# Shaping a nanobody against a DUF952 protein

The target is a DUF952 domain-containing protein from a Caldilineaceae bacterium. Its site spans helices, strands and loops, mixing aromatic and acidic side chains.

Target sequence: MSSQPTNHAPASVHIFHMLPQQEWDARSDAAIYAPTSLAAEGFIHCTGDTTRLIWVANHFYRQAVGDFVILTIDSTRLQASLQWDEADGFLFPHIYGPLNLDAVTDVQPFPRTDDGQFLPLARDIAQTDT

Starting nanobody: QVQLVETGGGLVQAGGSLRLSCAASGRSFSDLVIAWFRQAPGTEREFVALIGTRGIALYADSVKGRFVISRDNDKNMAYLQMNSLKSEDTAIYYCGATYPPNPSNLDSPNVYSYWGQGTQVTVSS

This is the structural model for those sequences.
């Protein structure tokens, strides 16, 4: 008998995606966002909270050059399919298709130190309670 | 940590072919997206091709149909087969690598965490 917890679908309405500031500023399509990672890997990777986002950023992107921004996405407004997939013992929301930009409710800078460490977001955090 | 070393550059006549190799050392090669970028003097690094962890390849328009990227996960190698070379293909070619969780624009050099030192390709007419 497995006493198995917790592959629960998180209750979070908001999910988060980081991308380079330069890419966000240069986007030409006002309606959708379809990064090349969607074409190459089949989904847009997101996180369910900002603590996990900061962990991902420091674990995978500390050496990446340049400034990043964070999109706050209302998952209830997504047009593409959303699935919560397990990786490294955590659940991550993945968007299986282009992101409709009218689901994005906030865009904010992702603070970093000079040596590339990603920092906690400013107070008044977009991951707010309900 | 991942270290990358490019080989296979050289001088070739226009219309000819050349095959670049990117040897990776360190962990988890099969979990990496691998890309080739190139840089001519006085320019920024330009995307050439990438291959994702599931083997899907994407190409810059300027090389589509002439270049083929591939990977061999058993040997920790990626390859760029360059056919029908033109003088405009002359550049230093760099192999880059990154992990896919939360990358957005894989044709941007900014999302690649690991780079080789480059190999020169010169196409003469």
């Amino acid at each position: 008998m497995s006493s198995q917890p917790t592959n629960h679908a998180p209750a979070s309405v908001h999910i988060f995606h980081m991308l380079p500031q330069q890419e966000w500023d240069a986007r030409s399509d006002a309606a959708i966002y379809a990064p090349t990672s969607l074409a190459a890997e089949g989904f847009i990777h997101c996180t369910g909270d900002t603590t996990r986002l900061i962990w991902v950023a420091n674990h995978f992107y500390r050496q990446a050059v340049g400034d990043f921004v964070i999109l706050t996405i209302d998952s209830t407004r997504l047009q593409a399919s959303l699935q919560w997939d397990e990786a490294d013992g955590f659940l991550f929301p993945h968007i299986y298709g282009p992101l409709n930009l009218d689901a994005v409710t906030d865009v904010q800078p992702f603070p970093r130190t000079d040596d590339g460490q990603f920092l906690p977001l400013a107070r008044d955090i977009a991951q707010t309670d309900t | 940590q991942v270290q990358l070393v490019e080989t296979g550059g050289g001088l070739v006549q226009a219309g000819g072919s050349l095959r670049l190799s990117c040897a990776a050392s360190g962990r988890s090669f099969s979990d990496l997206v691998i890309a080739w970028f190139r840089q001519a003097p006085g320019t920024e690094r330009e995307f050439v091709a990438l291959i994702g962890t599931r083997g899907i390849a994407l190409y810059a328009d300027s090389v589509k149909g002439r270049f083929v990227i591939s990977r061999d996960n058993d040997k920790n190698m990626a390859y760029l087969q360059m056919n029908s070379l033109k003088s405009e293909d002359t550049a230093i070619y760099y192999c880059g690598a990154t992990y896919p969780p939360n990358p957005s624009n894989l044709d941007s050099p900014n999302v690649y965490s690991y780079w080789g030192q480059g190999t020169q390709v010169t196409v003469s007419s």

Initially, the binder's CDR2 loop meets target A39, A40 and E41, while CDR3 reaches from target F60 and Y61 to E23, T36 and S37. Numbering is sequential along each chain, with no antibody scheme. Every swap is in the binder, and each mutant is compared with the template, the best design so far. All structures and outcomes are computed, not measured.

## 1. L58→R + N102→S

L58 rests against target A39 and A40, and N102 against target M18 and Y61. How do arginine and serine compare?

Result: Predicted affinity is lower. No reliable pose emerges, so the cause is uncertain, though arginine may suit the alanine patch poorly.

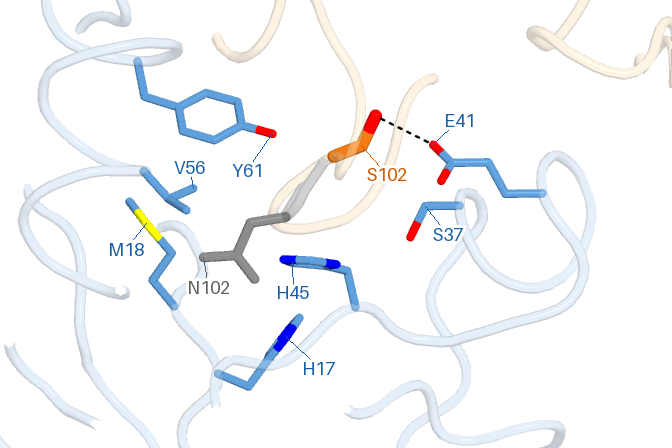
N102→S near target M18, S37 and Y61, with the old side chain gray, the new orange and target residues blue. Here and below, any dashes link polar atoms that lie close in one sampled model; some don't hold up in repeat predictions, and the text doesn't count them.

## 2. L58→T + S104→T

L58 covers the target's alanine pair, while S104 touches target L19 and hydrogen-bonds to E23, T36 and S37. What happens with threonine at both?

Result: This mutant comes out behind in the prediction, with its placement unclear. Threonine's branch may crowd position 104, or its shorter reach may matter at 58.

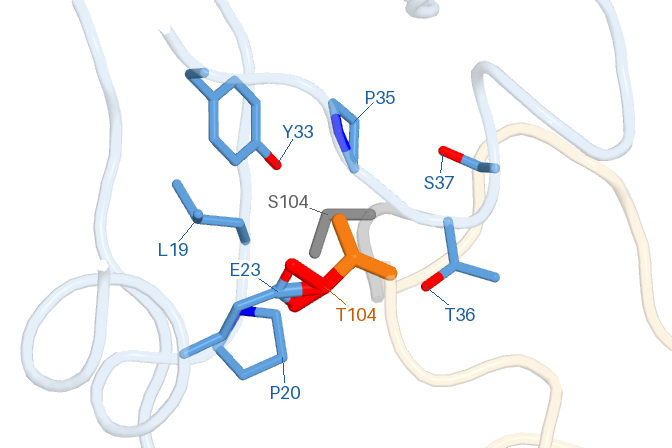
S104→T among target L19, E23, T36 and S37.

## 3. S113→L

S113 hydrogen-bonds to the backbone of target F60. What does leucine change?

Result: Predicted affinity is about level, and the template stays. Leucine only grazes target F60 and Y61, and binder S104 loses its backbone bond to target T36, suggesting neither bond is essential.

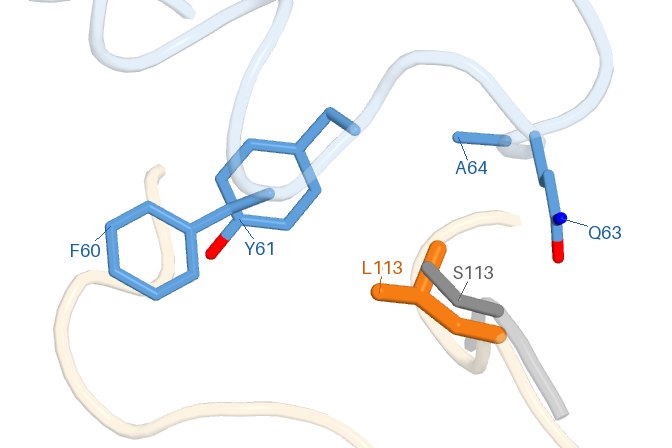
S113→L beside target F60, Y61 and A64.

## 4. N105→R + L106→Q

N105 lies against target E23 and L106 against target T36 and S37, each adding a backbone hydrogen bond. How do long polar replacements fare?

Result: The mutant is far inferior by the score. Its contacts cannot be trusted, but losing the hydrophobic leucine may contribute.

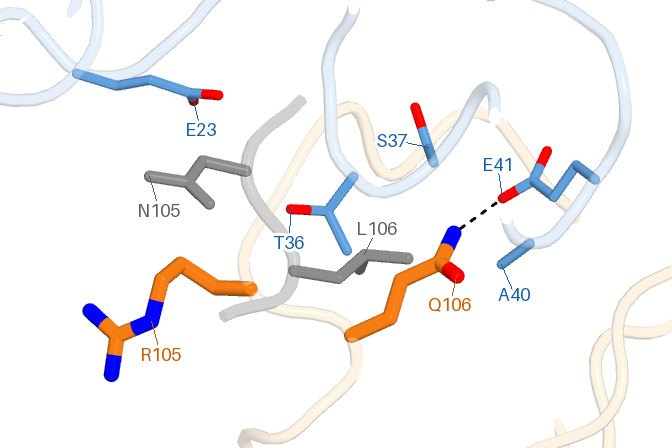
N105→R + L106→Q near target E23, T36 and S37.

## 5. L106→N

What if only L106, against target T36 and S37, changes to a similarly sized polar residue?

Result: Predicted affinity is lower, and no dependable pose is found. This single swap suggests that position 106 needs nonpolar surface.

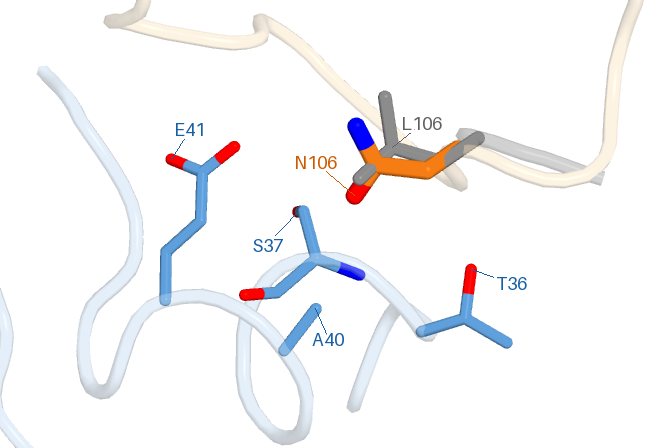
L106→N beside target T36, S37 and A40.

## 6. P103→G + L106→F + S108→N + S113→L

P103 contacts target S37 and Y61, L106 target T36 and S37, and S113 target F60, while S108 has no steady partner. What does replacing them do?

Result: The mutant comes out ahead in the prediction and becomes the template. N108 hydrogen-bonds to target E23, L113 meets target A64, and F106 retains contact with target T36 and S37. G103 makes only glancing contact, and binder V111 eases away from target P20. The added contacts may help, but no swap is isolated.

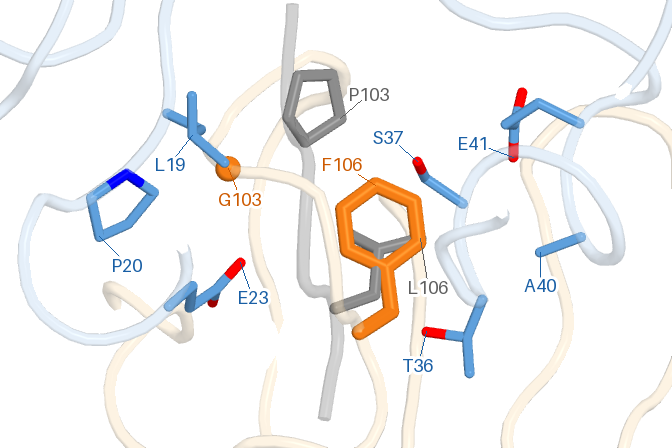
P103→G + L106→F near target P20, E23, T36 and S37.

## 7. T53→L + Y99→F + G103→F + F106→S

T53 hydrogen-bonds to target E41, and Y99 contacts target F60 and Y61. G103 skims target L19, P20, E23 and S37, and F106 meets target T36 and S37. How does this combination compare?

Result: Predicted affinity is far lower, with no clear pose. Possible causes include losing the hydroxyl at 53, crowding at 103 and polarity at 106.

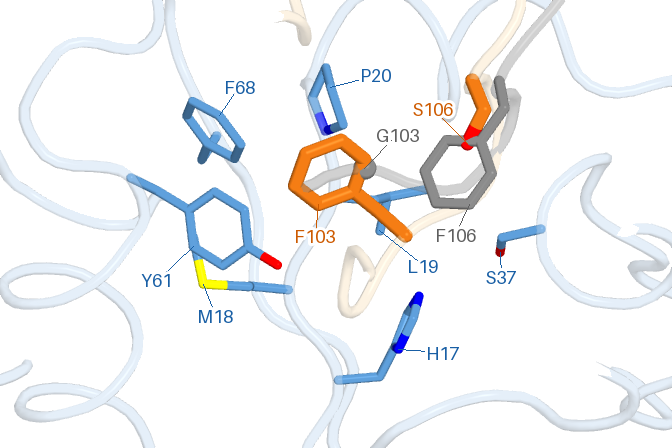
G103→F + F106→S near target M18, P20, S37 and Y61.

## 8. T53→A + N102→G + N110→D + L113→S

T53 bonds to target E41 and N102 to target Y61; N110 brushes target Q22, and L113 rests on target A64. What follows from smaller side chains and an added acid?

Result: The mutant falls far behind in the prediction. Its position is unresolved, but trimming several contacting side chains plausibly removes too much interface.

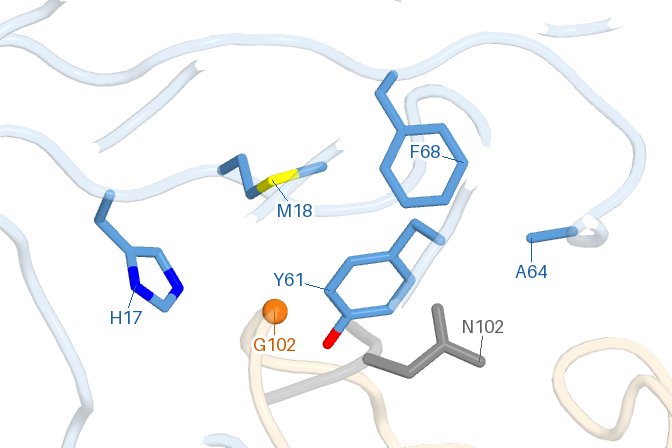
N102→G beside target M18, Y61 and F68.

## 9. I56→R + S104→A + N105→D + F106→L

I56 touches target A40, and S104 hydrogen-bonds to target E23, Y33, T36 and S37. N105 contacts target E23 and T36, and F106 target T36 and S37. What is the net effect?

Result: By the score it is roughly a tie, so the template stays. R56 bonds to the backbone of target A39 and lies along A40, E41 and G42. A104 keeps only the backbone bonds to target S37, L106 matches phenylalanine's contacts, and D105 puts negative charge beside target E23. Gains and losses may cancel.

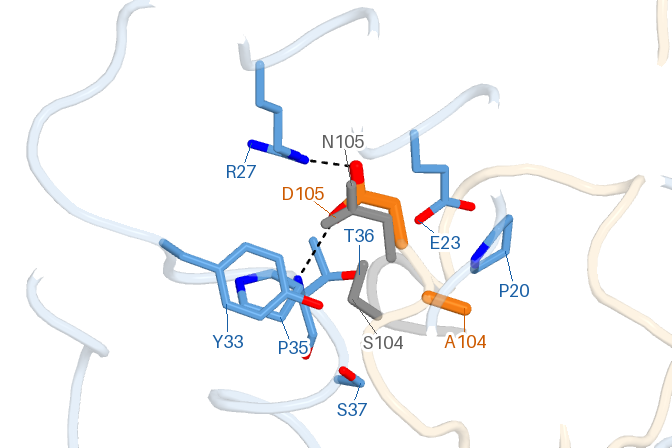
S104→A + N105→D near target E23, Y33, T36 and S37.

## 10. L58→F + Y99→W + D107→S + Y114→N

L58 sits on target A39 and A40, and Y99 contacts target F60 and Y61. D107 and Y114 graze target T36 and Q63, respectively. How do the replacements fare?

Result: The mutant is far inferior by the score and has no trustworthy pose. The bulkier residues at 58 and 99 may fit poorly.

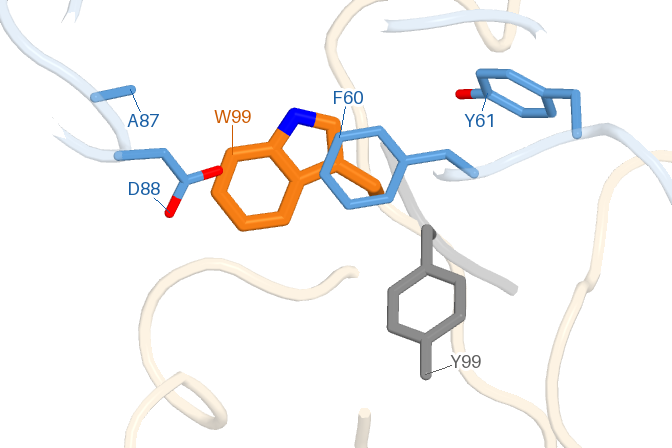
Y99→W beside target F60 and Y61.

## 11. N102→V + Y114→R

N102 lies against target Y61 and bonds to it through the backbone, while Y114 scarcely reaches target Q63. What do valine and arginine do?

Result: Predicted affinity is higher, and both swaps carry forward. V102 keeps the bond and nestles among target M18, Y61 and F68, while R114 hydrogen-bonds to target Q63. Binder P101, G103 and F106 gain contacts with target F60, M18 and A40, respectively. Valine probably suits its hydrophobic surroundings, though either swap could be responsible.

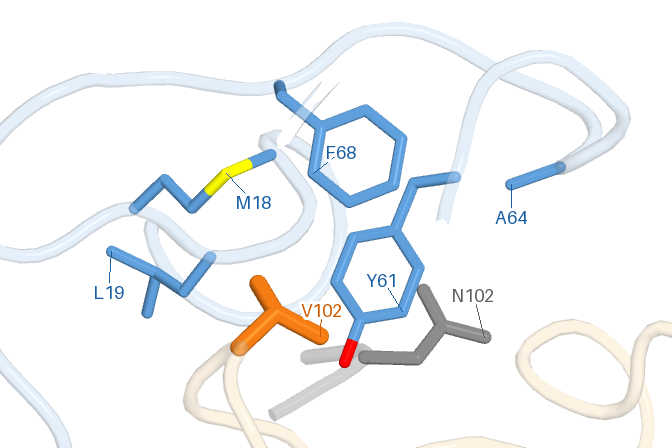
N102→V among target M18, Y61 and F68.

## 12. S104→R + V111→I

S104 now hydrogen-bonds to target E23 and S37, and V111 lightly touches target P20 and E23. What happens when both grow?

Result: Predicted affinity is much lower. Without a reliable pose, crowding by arginine is only a guess, though it is the more drastic swap.

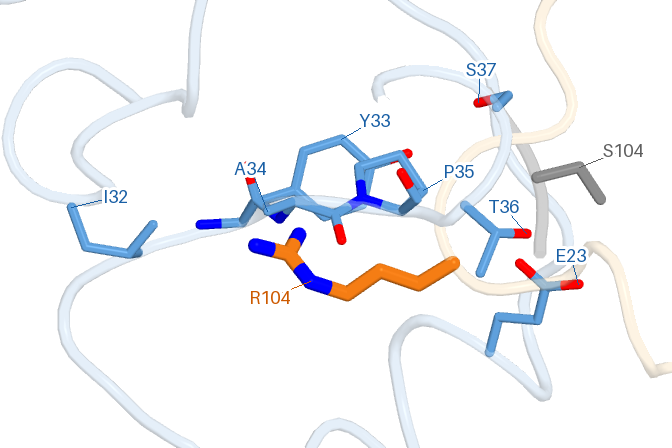
S104→R laid onto the template's pose, near target E23, Y33 and S37.

## 13. T53→H + T98→S + G103→I + N105→Y

T53 bonds to target E41, G103 to target M18, and N105 to target E23 and T36; T98 grazes target Y61. Where does this mutant rank?

Result: It comes out far behind in the prediction, with uncertain contacts. Isoleucine may obstruct the close backbone approach that glycine allows, and the other swaps could disturb hydrogen bonds.

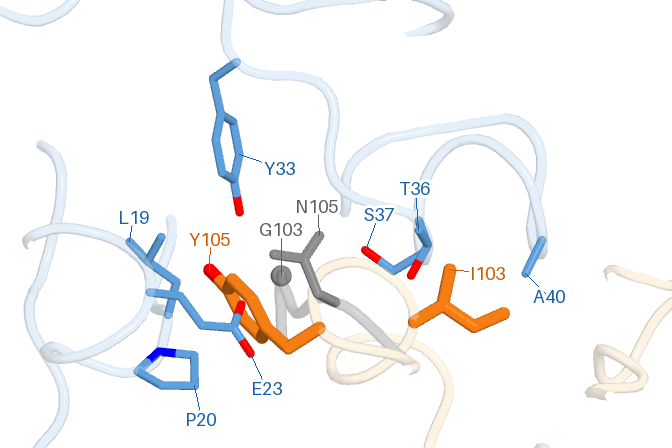
G103→I + N105→Y laid onto the template's pose, near target L19, E23 and T36.

## 14. P101→Y

P101 rests against target F60 and Y61. What does an aromatic ring do here?

Result: Predicted affinity is far higher, making this the template. Y101 touches target H45, F60 and Y61 and forms a backbone hydrogen bond to Y61. Binder S104 loses its bond to target E23, and N105 its contact with target P35. Fuller packing against the aromatic cluster likely outweighs both losses.

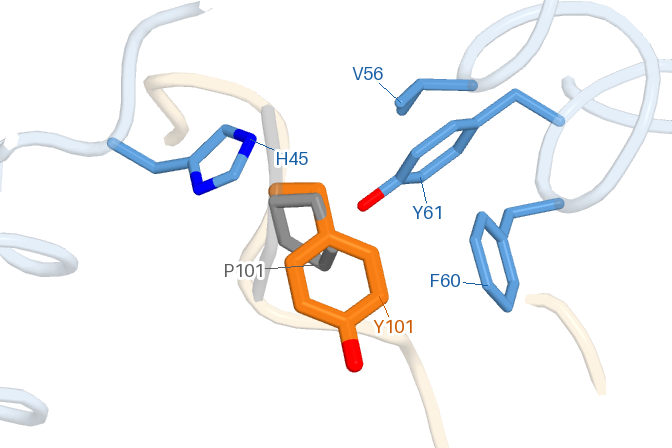
P101→Y among target H45, V56, F60 and Y61.

## 15. I56→P + V102→F

I56 touches target A40, and V102 sits among target M18, Y61 and F68. How do proline and phenylalanine compare?

Result: The mutant is inferior by the score. Both positions keep their partners, and binder S104 regains its bond to target E23, so the contacts do not explain the drop.

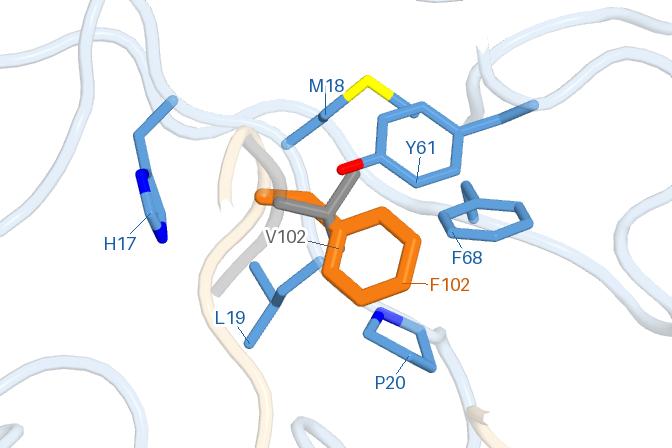
V102→F among target M18, Y61 and F68.

## 16. T53→V + L58→Y + Y101→T + S104→L

T53 bonds to target E41 and S104 to target S37. L58 covers target A39 and A40, and Y101 target H45, F60 and Y61. What comes of changing them together?

Result: Predicted affinity is far lower. V53 keeps only a backbone bond to target E41, Y58 trades target A40 for T36, and T101 no longer lies against target H45 or Y61. Binder V102 loses target F68 and its bond to Y61. These losses probably outweigh new contacts, including L104 against target P20 and Y61.

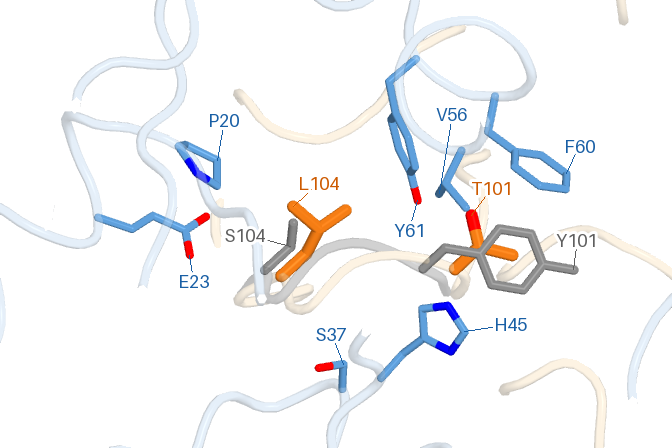
Y101→T + S104→L near target P20, H45, F60 and Y61.

## What does this target want from a binder?

The best design is mutant 14, far ahead of the start in the prediction. It carries P101→Y + N102→V + P103→G + L106→F + S108→N + S113→L + Y114→R.

Final sequence: QVQLVETGGGLVQAGGSLRLSCAASGRSFSDLVIAWFRQAPGTEREFVALIGTRGIALYADSVKGRFVISRDNDKNMAYLQMNSLKSEDTAIYYCGATYPYVGSNFDNPNVYLRWGQGTQVTVSS

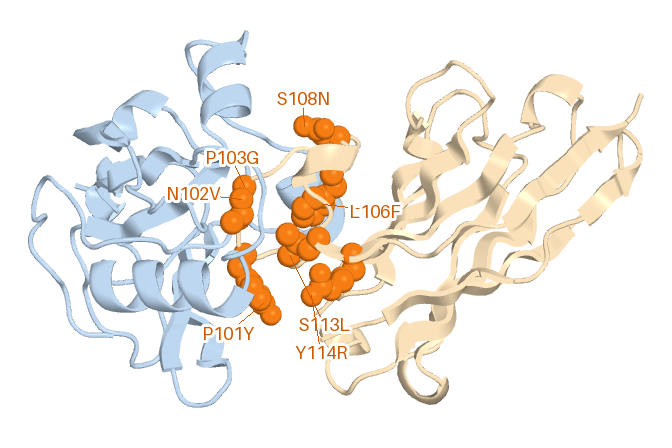
The final complex, with the target pale blue, the binder pale orange and side chains that differ from the start as orange spheres.

The predictions favor an interface carried by binder positions 99 to 106. The clearest preference is tyrosine at 101, facing target H45, F60 and Y61, flanked by Y99 and a compact hydrophobic residue at 102. Small residues appear to suit 103 and 104, whose backbones bond to target M18 and S37. N105 meets target E23, and 106 favors leucine or phenylalanine. In CDR2, T53 offers a hydroxyl to target E41, while aliphatic I56 and L58 cover the alanine patch.

The predictions argue against a polar residue at 106. They also disfavor bulk at 103 or 104 and replacing T53, L58 or Y99, although that evidence comes only from combined swaps.